User: The target is a bacterial peptidyl-prolyl cis-trans isomerase.

Target sequence: MVSFSCQFIGTLMYRNYRFFVFLSLLFFQNLALADQTDTPLTGKEYLKQNAEREGVIVTRSGLQYEILQSGDGATPRRRDRVVAHYRGTFIDGKEFDSSFKRNKPLEFRTDQVIKGWGEALMLMKEGDKWRLHIPYKLGYGKDGYGPIPPKSVLIFEVELLEVKR

Starting nanobody, numbered sequentially: EVQLVESGGGLVQPGGSLRLSCAASGGTISSYMMGWFRQAPGKEREFVAAIGPPPMKPAYADSVKGRFTISADNSKNTAYLQMNSLKPEDTAVYYCAKGDYYDYEDWGQGTLVTVSS

The predicted pose of the binder on its target:
Amino acid sequence: MVSFSCQFIGTLMYRNYRFFVFLSLLFFQNLALADQTDTPLTGKEYLKQNAEREGVIVTRSGLQYEILQSGDGATPRRRDRVVAHYRGTFIDGKEFDSSFKRNKPLEFRTDQVIKGWGEALMLMKEGDKWRLHIPYKLGYGKDGYGPIPPKSVLIFEVELLEVKR
Amino acid sequence: EVQLVESGGGLVQPGGSLRLSCAASGGTISSYMMGWFRQAPGKEREFVAAIGPPPMKPAYADSVKGRFTISADNSKNTAYLQMNSLKPEDTAVYYCAKGDYYDYEDWGQGTLVTVSS
């Protein structure tokens, strides 16, 4: 009884020690990765690297996009009303806004949004979901906008739900 | 229920500047459209400026482009209208509104701006 209890406790301590050491190694590796992934990538450097990624399309304006899902509906014309869901993030992955905060998609005309969105929407089909990587000149420019700092590259997942008209 | 209170109106000479504030309570302005409208005596209320969440861009009536700047401070739950190079035709009661792009549901009481020599 005592010998069996000692062996059992010893086995449990070895398992916990190995788990604790393994968890410490994972934490140390994650810390090292965080140090190596220093986030001072400029927006220009981000866009240069992103343009090399498989599936990324770069337009003449410098807009970059990826097709995540394809629809078969209508393509918006300039000034058409559309309904879209979106999630917006910075290049470091921090979210600055989403339509899900209101539990409601956004309805707008294609000329009432930043240039990158307007261009993308007129290339999309109803039912499409794209990821946009928007140079600041196609976004909010050198001055920024609300939660958006100056010269920000913006990343949007955009789902085009409806084209009206 | 959201309540909007405008302030910063007053009497100013032509060429002068004013900054209007629209403080919201009972709900956030974050992720909503905020608009400024104005109504001069004997005229219909007209659109002045709007600001919304990204991806929206600021919108301005042609008559105020280059002179007025709309902004918002979400931490203060307040929208602003900076009015520069004011003209007598800018004289009106200015209203703040909150809502979706096509539907402004909440309105303030207005603040009077008078541009006169």

Model: All structures and changes in binding here are predictions, not measurements.

User: The first candidate carries Pro55Ile, Asp100Tyr and Tyr102Trp. On the target, Pro55 sits among Tyr86, Leu106, Val113, Trp117 and Phe156, Asp100 pairs with Lys104, and Tyr102 touches Arg81 and Glu107. What happens?

Model: Predicted binding is greatly reduced. Ile55 occupies the same pocket but loses a backbone hydrogen bond to target Tyr140, and Tyr100 cannot form the salt bridge. Both losses may contribute.

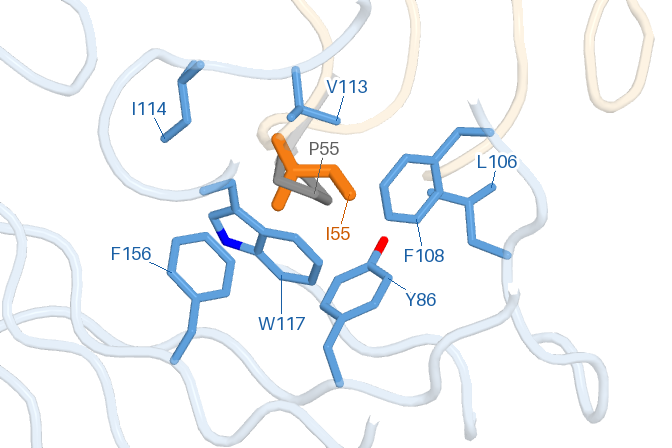
Pro55Ile near target Tyr86 and Trp117, with the old side chain gray, the new orange and target residues blue. Only one of the repeated predictions is pictured each time, with dashes for its possible hydrogen bonds; the text follows the consensus of the predictions, so the two can differ.

User: What about Ser31Gly, Met56Leu and Tyr101His? Ser31 touches target Arg102, Met56 lies against Leu106, Phe108 and Gln112, and Tyr101 meets Gln112.

Model: The modelled interface improves, making this the best design so far. Leu56 keeps methionine's packing and adds a backbone hydrogen bond to target Tyr145, while His101 moves against Glu107. The less flexible leucine may help, though no mutation is isolated.

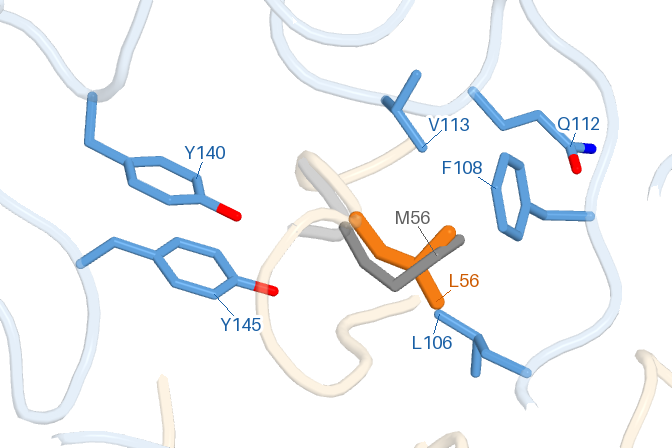
Met56Leu beside target Leu106, Phe108 and Tyr145.

User: Next come Ile51Met, Gly52Ala and Pro55Val. Ile51 rests on target Tyr145, Gly52's backbone hydrogen-bonds to it, and Pro55 fills the pocket.

Model: Predicted affinity is far lower, and no reliable binding mode emerges. Glycine and proline favor unusual backbone shapes, so replacing them may distort CDR2.

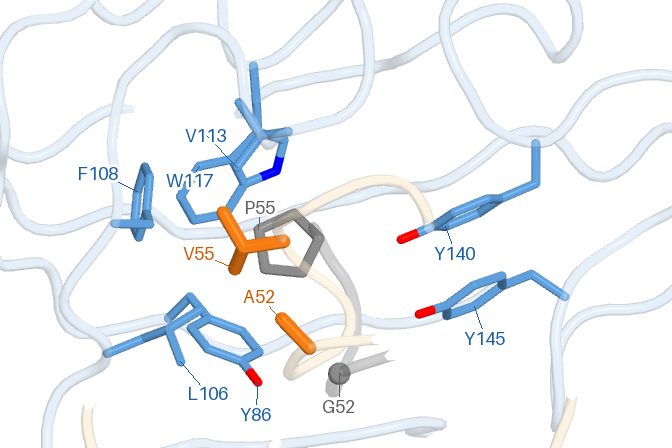
Pro55Val and Gly52Ala, overlaid on the earlier pose, near target Trp117 and Tyr145.

User: And Gly31Lys, Gly52Met and Lys57His? Gly31 grazes target Arg102, Gly52 bonds to Tyr145, and Lys57 contacts Asp111, Gln112 and Val113.

Model: The modelled interaction gets much weaker. The nanobody's placement is too uncertain to show which mutation is responsible.

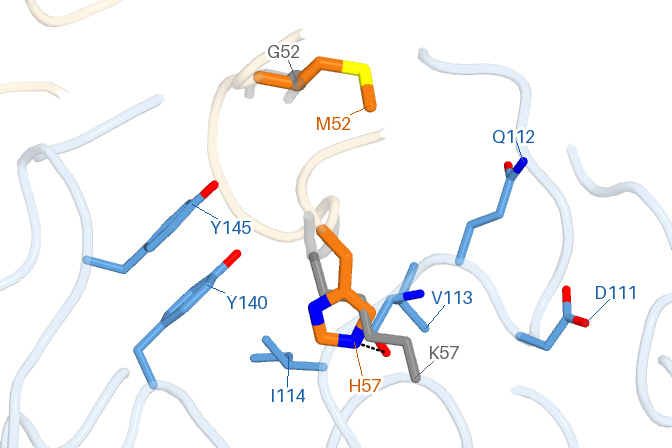
Lys57His and Gly52Met near target Gln112 and Tyr145.

User: How do Gly52Tyr, Pro54Val and Leu56Phe fare? Gly52 bonds to target Tyr145, Pro54 bonds to Tyr86 and nestles against Phe96, Tyr140, Tyr145 and Ile148, and Leu56 covers Leu106 and Phe108.

Model: The modelled interface deteriorates sharply. Val54 loses the bond to target Tyr86, and binder Pro55 loses its packing against Tyr86 and Phe156. The loop tip probably sits less snugly.

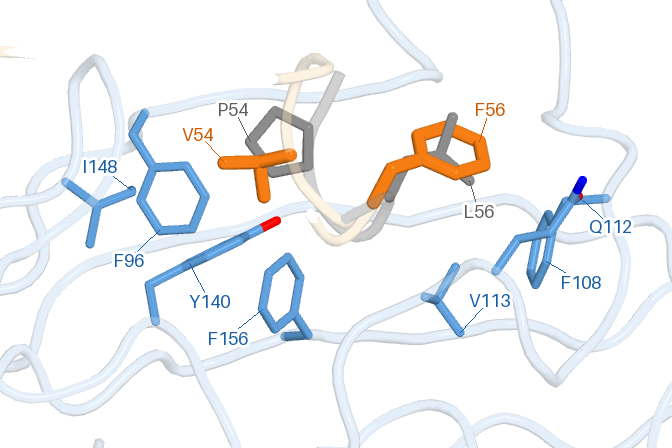
Pro54Val and Leu56Phe near target Phe96, Phe108 and Tyr140.

User: Consider Gly52Val, Pro55Leu and Tyr102Asn. The original residues meet target Tyr145, the Trp117 pocket and Gln112, respectively.

Model: Predicted binding is heavily reduced, with no dependable pose. Leucine is hydrophobic but lacks proline's backbone-constraining ring, which may be part of the cost.

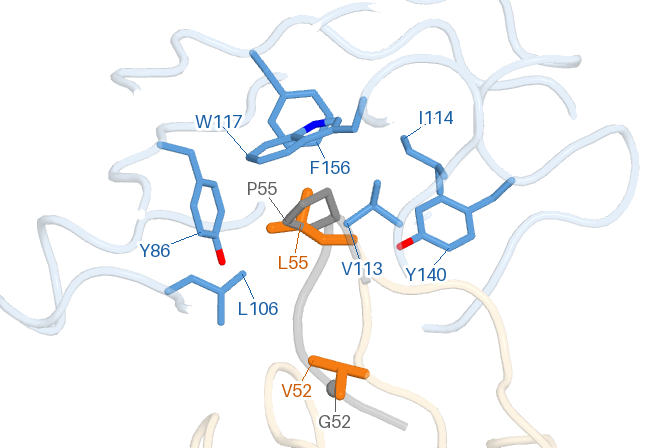
Pro55Leu and Gly52Val near target Trp117 and Tyr140.

User: What of Ile51Val, Pro55Ile and Leu56Lys? Ile51 touches target Tyr145, Pro55 reaches Trp117, and Leu56 rests on Leu106 and Phe108.

Model: Predicted affinity is much lower, and the model finds no convincing arrangement. Losing the proline and putting charge on a hydrophobic patch are both plausible causes.

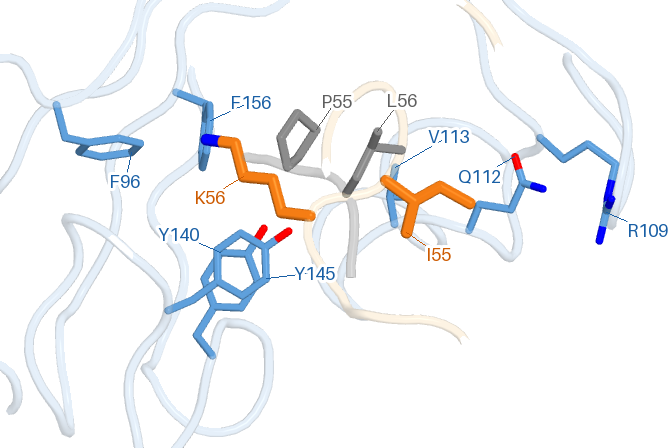
Pro55Ile and Leu56Lys, overlaid on the earlier pose, near target Val113 and Tyr140.

User: Take Gly31Asp and Leu56Val. Gly31 brushes target Arg102, while Leu56 contacts Leu106, Phe108 and Gln112.

Model: The modelled interaction gets weaker. Asp31 forms a salt bridge with target Arg102 but approaches the like-charged Asp97. Val56 loses leucine's packing, probably because it is too short.

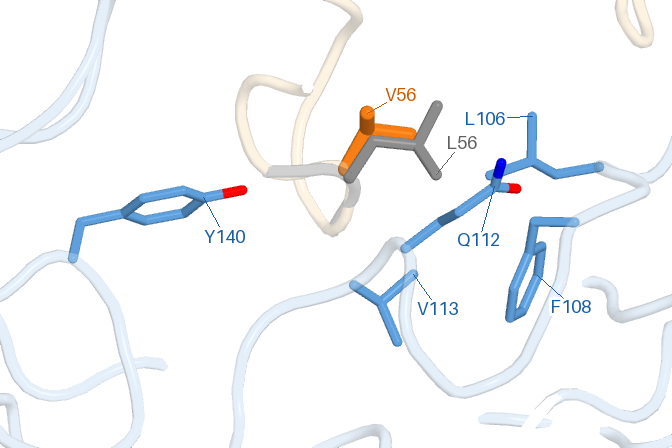
Leu56Val near target Leu106, Phe108 and Gln112.

User: What follows from Gly31Glu, Lys57Tyr and Pro58Met? Gly31 is near target Arg102, Lys57 runs along Asp111 to Val113, and Pro58 leans on Tyr145.

Model: Predicted binding is severely reduced. Without a trustworthy pose, the contacts cannot explain why.

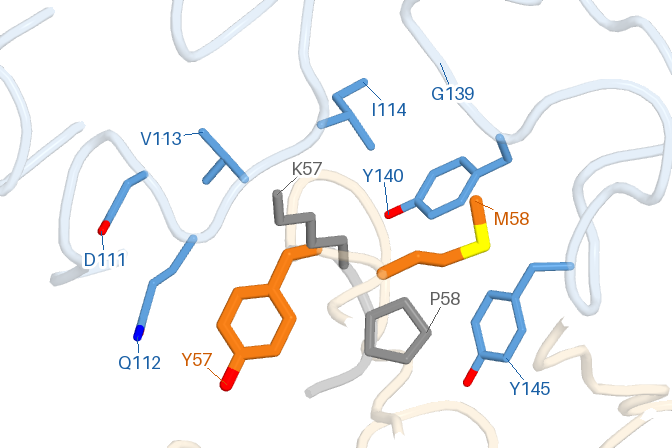
Lys57Tyr and Pro58Met near target Gln112 and Tyr145.

User: And Ile51Leu, Pro53Leu and His101Asn? Ile51 touches target Tyr145, Pro53 skims Tyr86, Leu106 and their neighbors, and His101 lies against Glu107.

Model: Predicted affinity is lower. Leu51 keeps its contact, Leu53 stays peripheral, and Asn101 only grazes target Glu107. Lost packing there or a looser CDR2 could be responsible.

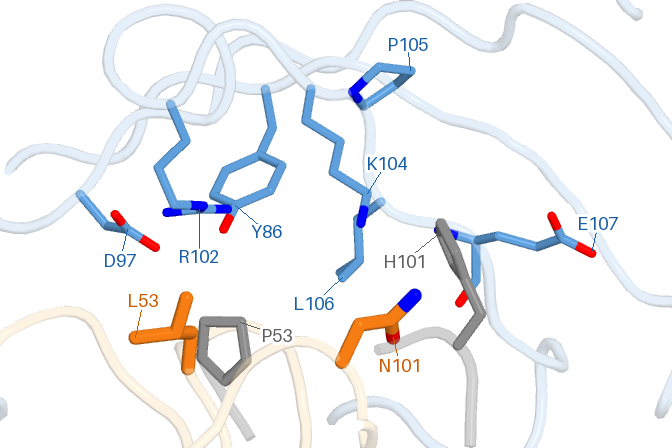
Pro53Leu and His101Asn near target Tyr86, Leu106 and Glu107.

User: Another candidate has Gly52Lys, Pro53Thr and Tyr102Met. Gly52 bonds to target Tyr145, Pro53 lightly touches Tyr86, and Tyr102 rests on Gln112.

Model: The modelled interface deteriorates greatly. Lys52 keeps the backbone bond, but Met102 finds no lasting partner. Binder Leu56 loses its bond to target Tyr145 and binder Asp100 its salt bridge, suggesting both loops shift.

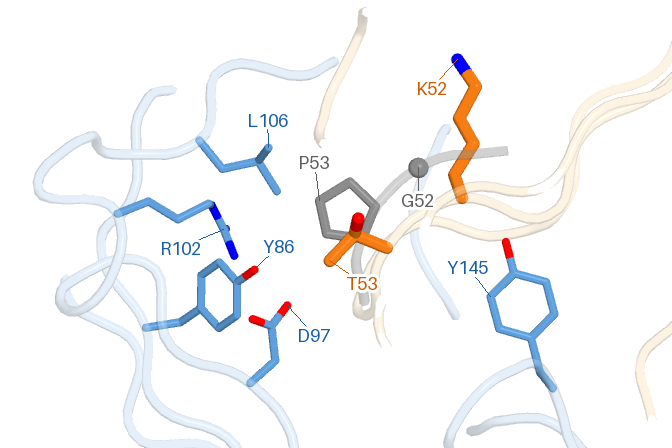
Pro53Thr and Gly52Lys near target Tyr86 and Tyr145.

User: How about Gly31Ser, Gly52Leu and Pro55Glu? The glycines sit by target Arg102 and Tyr145, and Pro55 is in the pocket.

Model: Predicted binding is reduced, and the nanobody docks differently. Leu52 lies against target Tyr145, while Glu55 holds no stable contact. Burying a carboxylate in that hydrophobic pocket is probably costly.

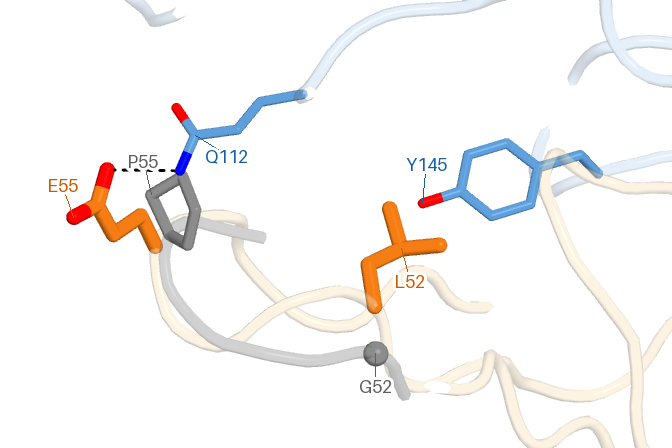
Pro55Glu and Gly52Leu near target Gln112 and Tyr145, with the old binder overlaid on the new pose.

User: Now Pro54Trp, Asp100Met and Tyr102Leu. Pro54 sits among the target's aromatic rings, Asp100 pairs with Lys104, and Tyr102 touches Gln112.

Model: The modelled interaction gets far weaker. Trp54 reaches further, to target Pro147 and Phe156, but binder Gly52 and Leu56 lose their bonds to Tyr145, and the salt bridge goes. The large ring may displace the loop.

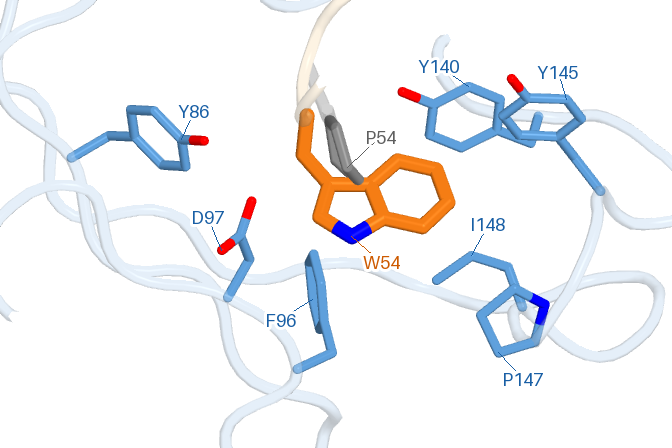
Pro54Trp among target Phe96, Tyr145 and Pro147.

User: What do Lys57Leu and Tyr102Asp do? Lys57 hydrogen-bonds to the backbones of target Asp111 and Gln112, and Tyr102 touches Gln112.

Model: Predicted affinity is higher, so this becomes the best design so far. Leu57 gives up target Asp111 but keeps the Gln112 bond and packs against Val113, Ile114 and Tyr140. Binder Asp102 forms a salt bridge with target Arg81. Either the hydrophobic packing or the charge pair could explain the gain.

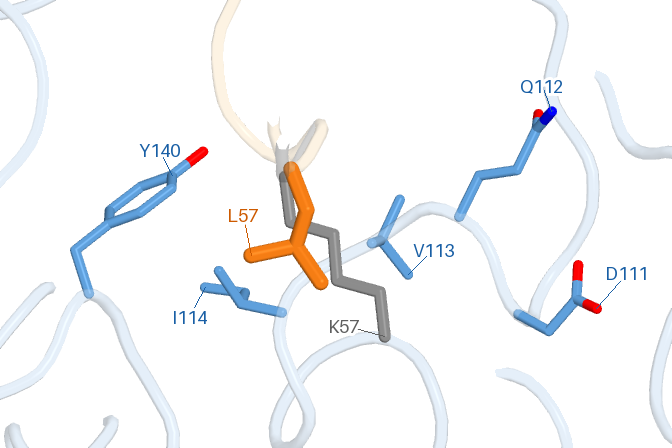
Lys57Leu beside target Val113, Ile114 and Tyr140.

User: And Gly31Asn with Tyr32Ile? In this design Gly31's backbone bonds to target Lys104, and Tyr32 lies against the same lysine.

Model: The modelled interface deteriorates. Asn31 bonds to target Asp97 instead, and Ile32 has no persistent contact. Releasing Lys104 probably costs more than the new bond returns.

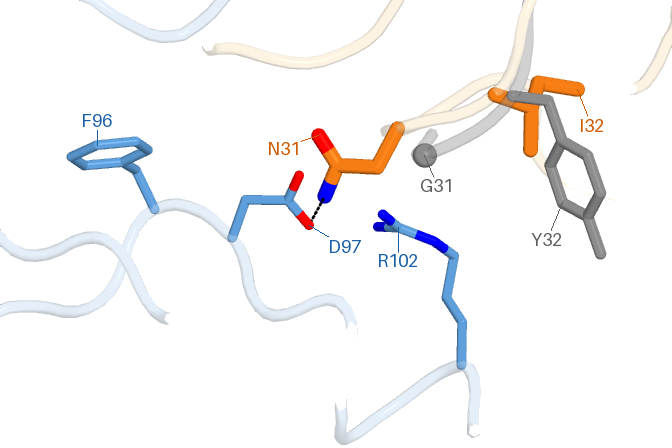
Gly31Asn and Tyr32Ile near target Asp97 and Arg102, with the old binder overlaid on the new pose.

User: What about Met33Ile, Ile51Tyr and Glu105Asp? Of these, only Ile51 consistently touches the target, at Tyr145.

Model: The modelled interaction gets stronger, giving a new best design so far. Tyr51 still meets target Tyr145, and the other residues remain out of steady contact. An aromatic pairing may help, but the contacts do not explain the gain.

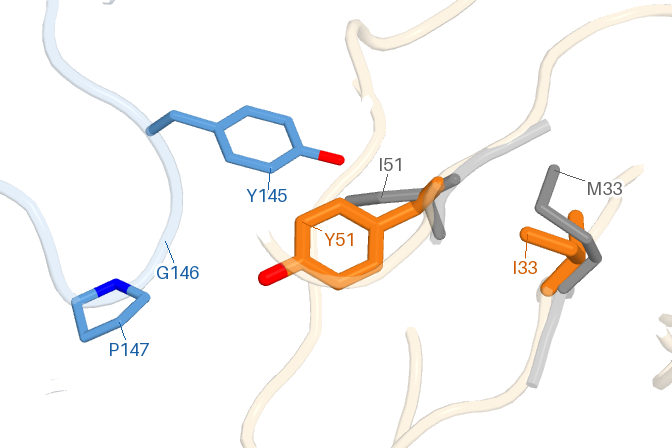
Ile51Tyr and Met33Ile, with target Tyr145, Gly146 and Pro147.

User: Next are Gly52Ser and Asp100Glu. Gly52 bonds to target Tyr145, and Asp100 pairs with Lys104.

Model: Predicted binding is greatly reduced. Both interactions survive, yet binder Gly31, Pro53 and Pro55 lose contacts with target Lys104, Leu106 and Val113, respectively. Even small additions may shift the fit.

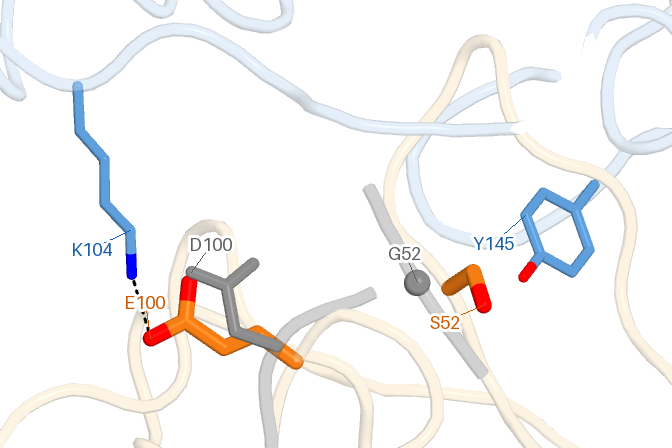
Asp100Glu and Gly52Ser beside target Lys104 and Tyr145.

User: And Tyr32Met, Leu57Tyr and Asp100Tyr? Tyr32 and Asp100 both hold target Lys104, while Leu57 covers Val113, Ile114 and Tyr140.

Model: Predicted affinity is far lower. Tyr57 keeps most of leucine's contacts, but target Lys104 loses its salt bridge, its packing with binder position 32 and its bond to binder Gly31. That loosened grip is a likely cause.

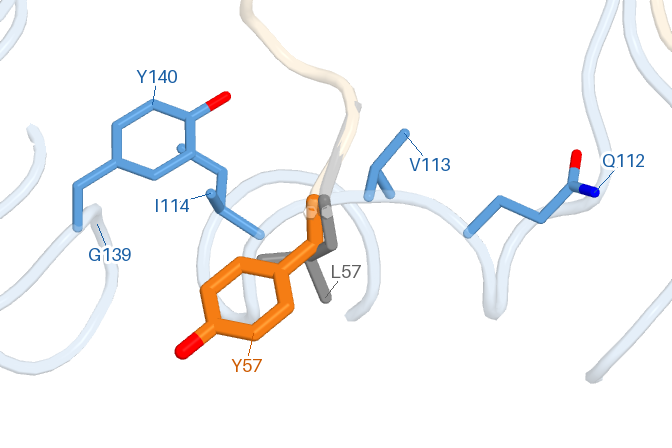
Leu57Tyr beside target Val113, Ile114 and Tyr140.

User: Which design is best overall?

Model: The one combining Ser31Gly, Met33Ile, Ile51Tyr, Met56Leu, Lys57Leu, Tyr101His, Tyr102Asp and Glu105Asp. Its predicted binding is greatly improved over the start, with a confidently modelled interface.

Its sequence: EVQLVESGGGLVQPGGSLRLSCAASGGTISGYIMGWFRQAPGKEREFVAAYGPPPLLPAYADSVKGRFTISADNSKNTAYLQMNSLKPEDTAVYYCAKGDHDDYDDWGQGTLVTVSS

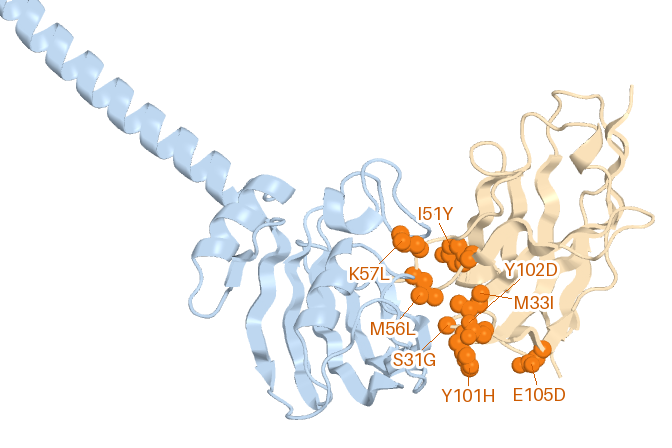
The final complex, target pale blue and binder pale orange, with side chains that differ from the start as orange spheres.

User: What does this target want from a binder?

Model: The predictions favor a CDR2 that keeps Gly52 and its prolines, with Pro54 against target Phe96, Tyr140 and Tyr145, and Pro55 in the pocket containing Trp117. They favor leucines at binder positions 56 and 57, covering the hydrophobic surface at target Leu106, Phe108, Val113 and Ile114. Binder Tyr51 and Pro58 flank target Tyr145.

Around that core, they favor acidic residues facing the target's basic ones: Asp100 for Lys104 and Asp102 for Arg81. Binder Gly31 and Tyr32 also hold Lys104, and binder His101 meets target Glu107.

They disfavor any side chain at binder position 52, replacing the prolines or Asp100, charge at 55 or 56, and a short residue at 56. Since mutations always came in combination, these individual preferences remain inferences.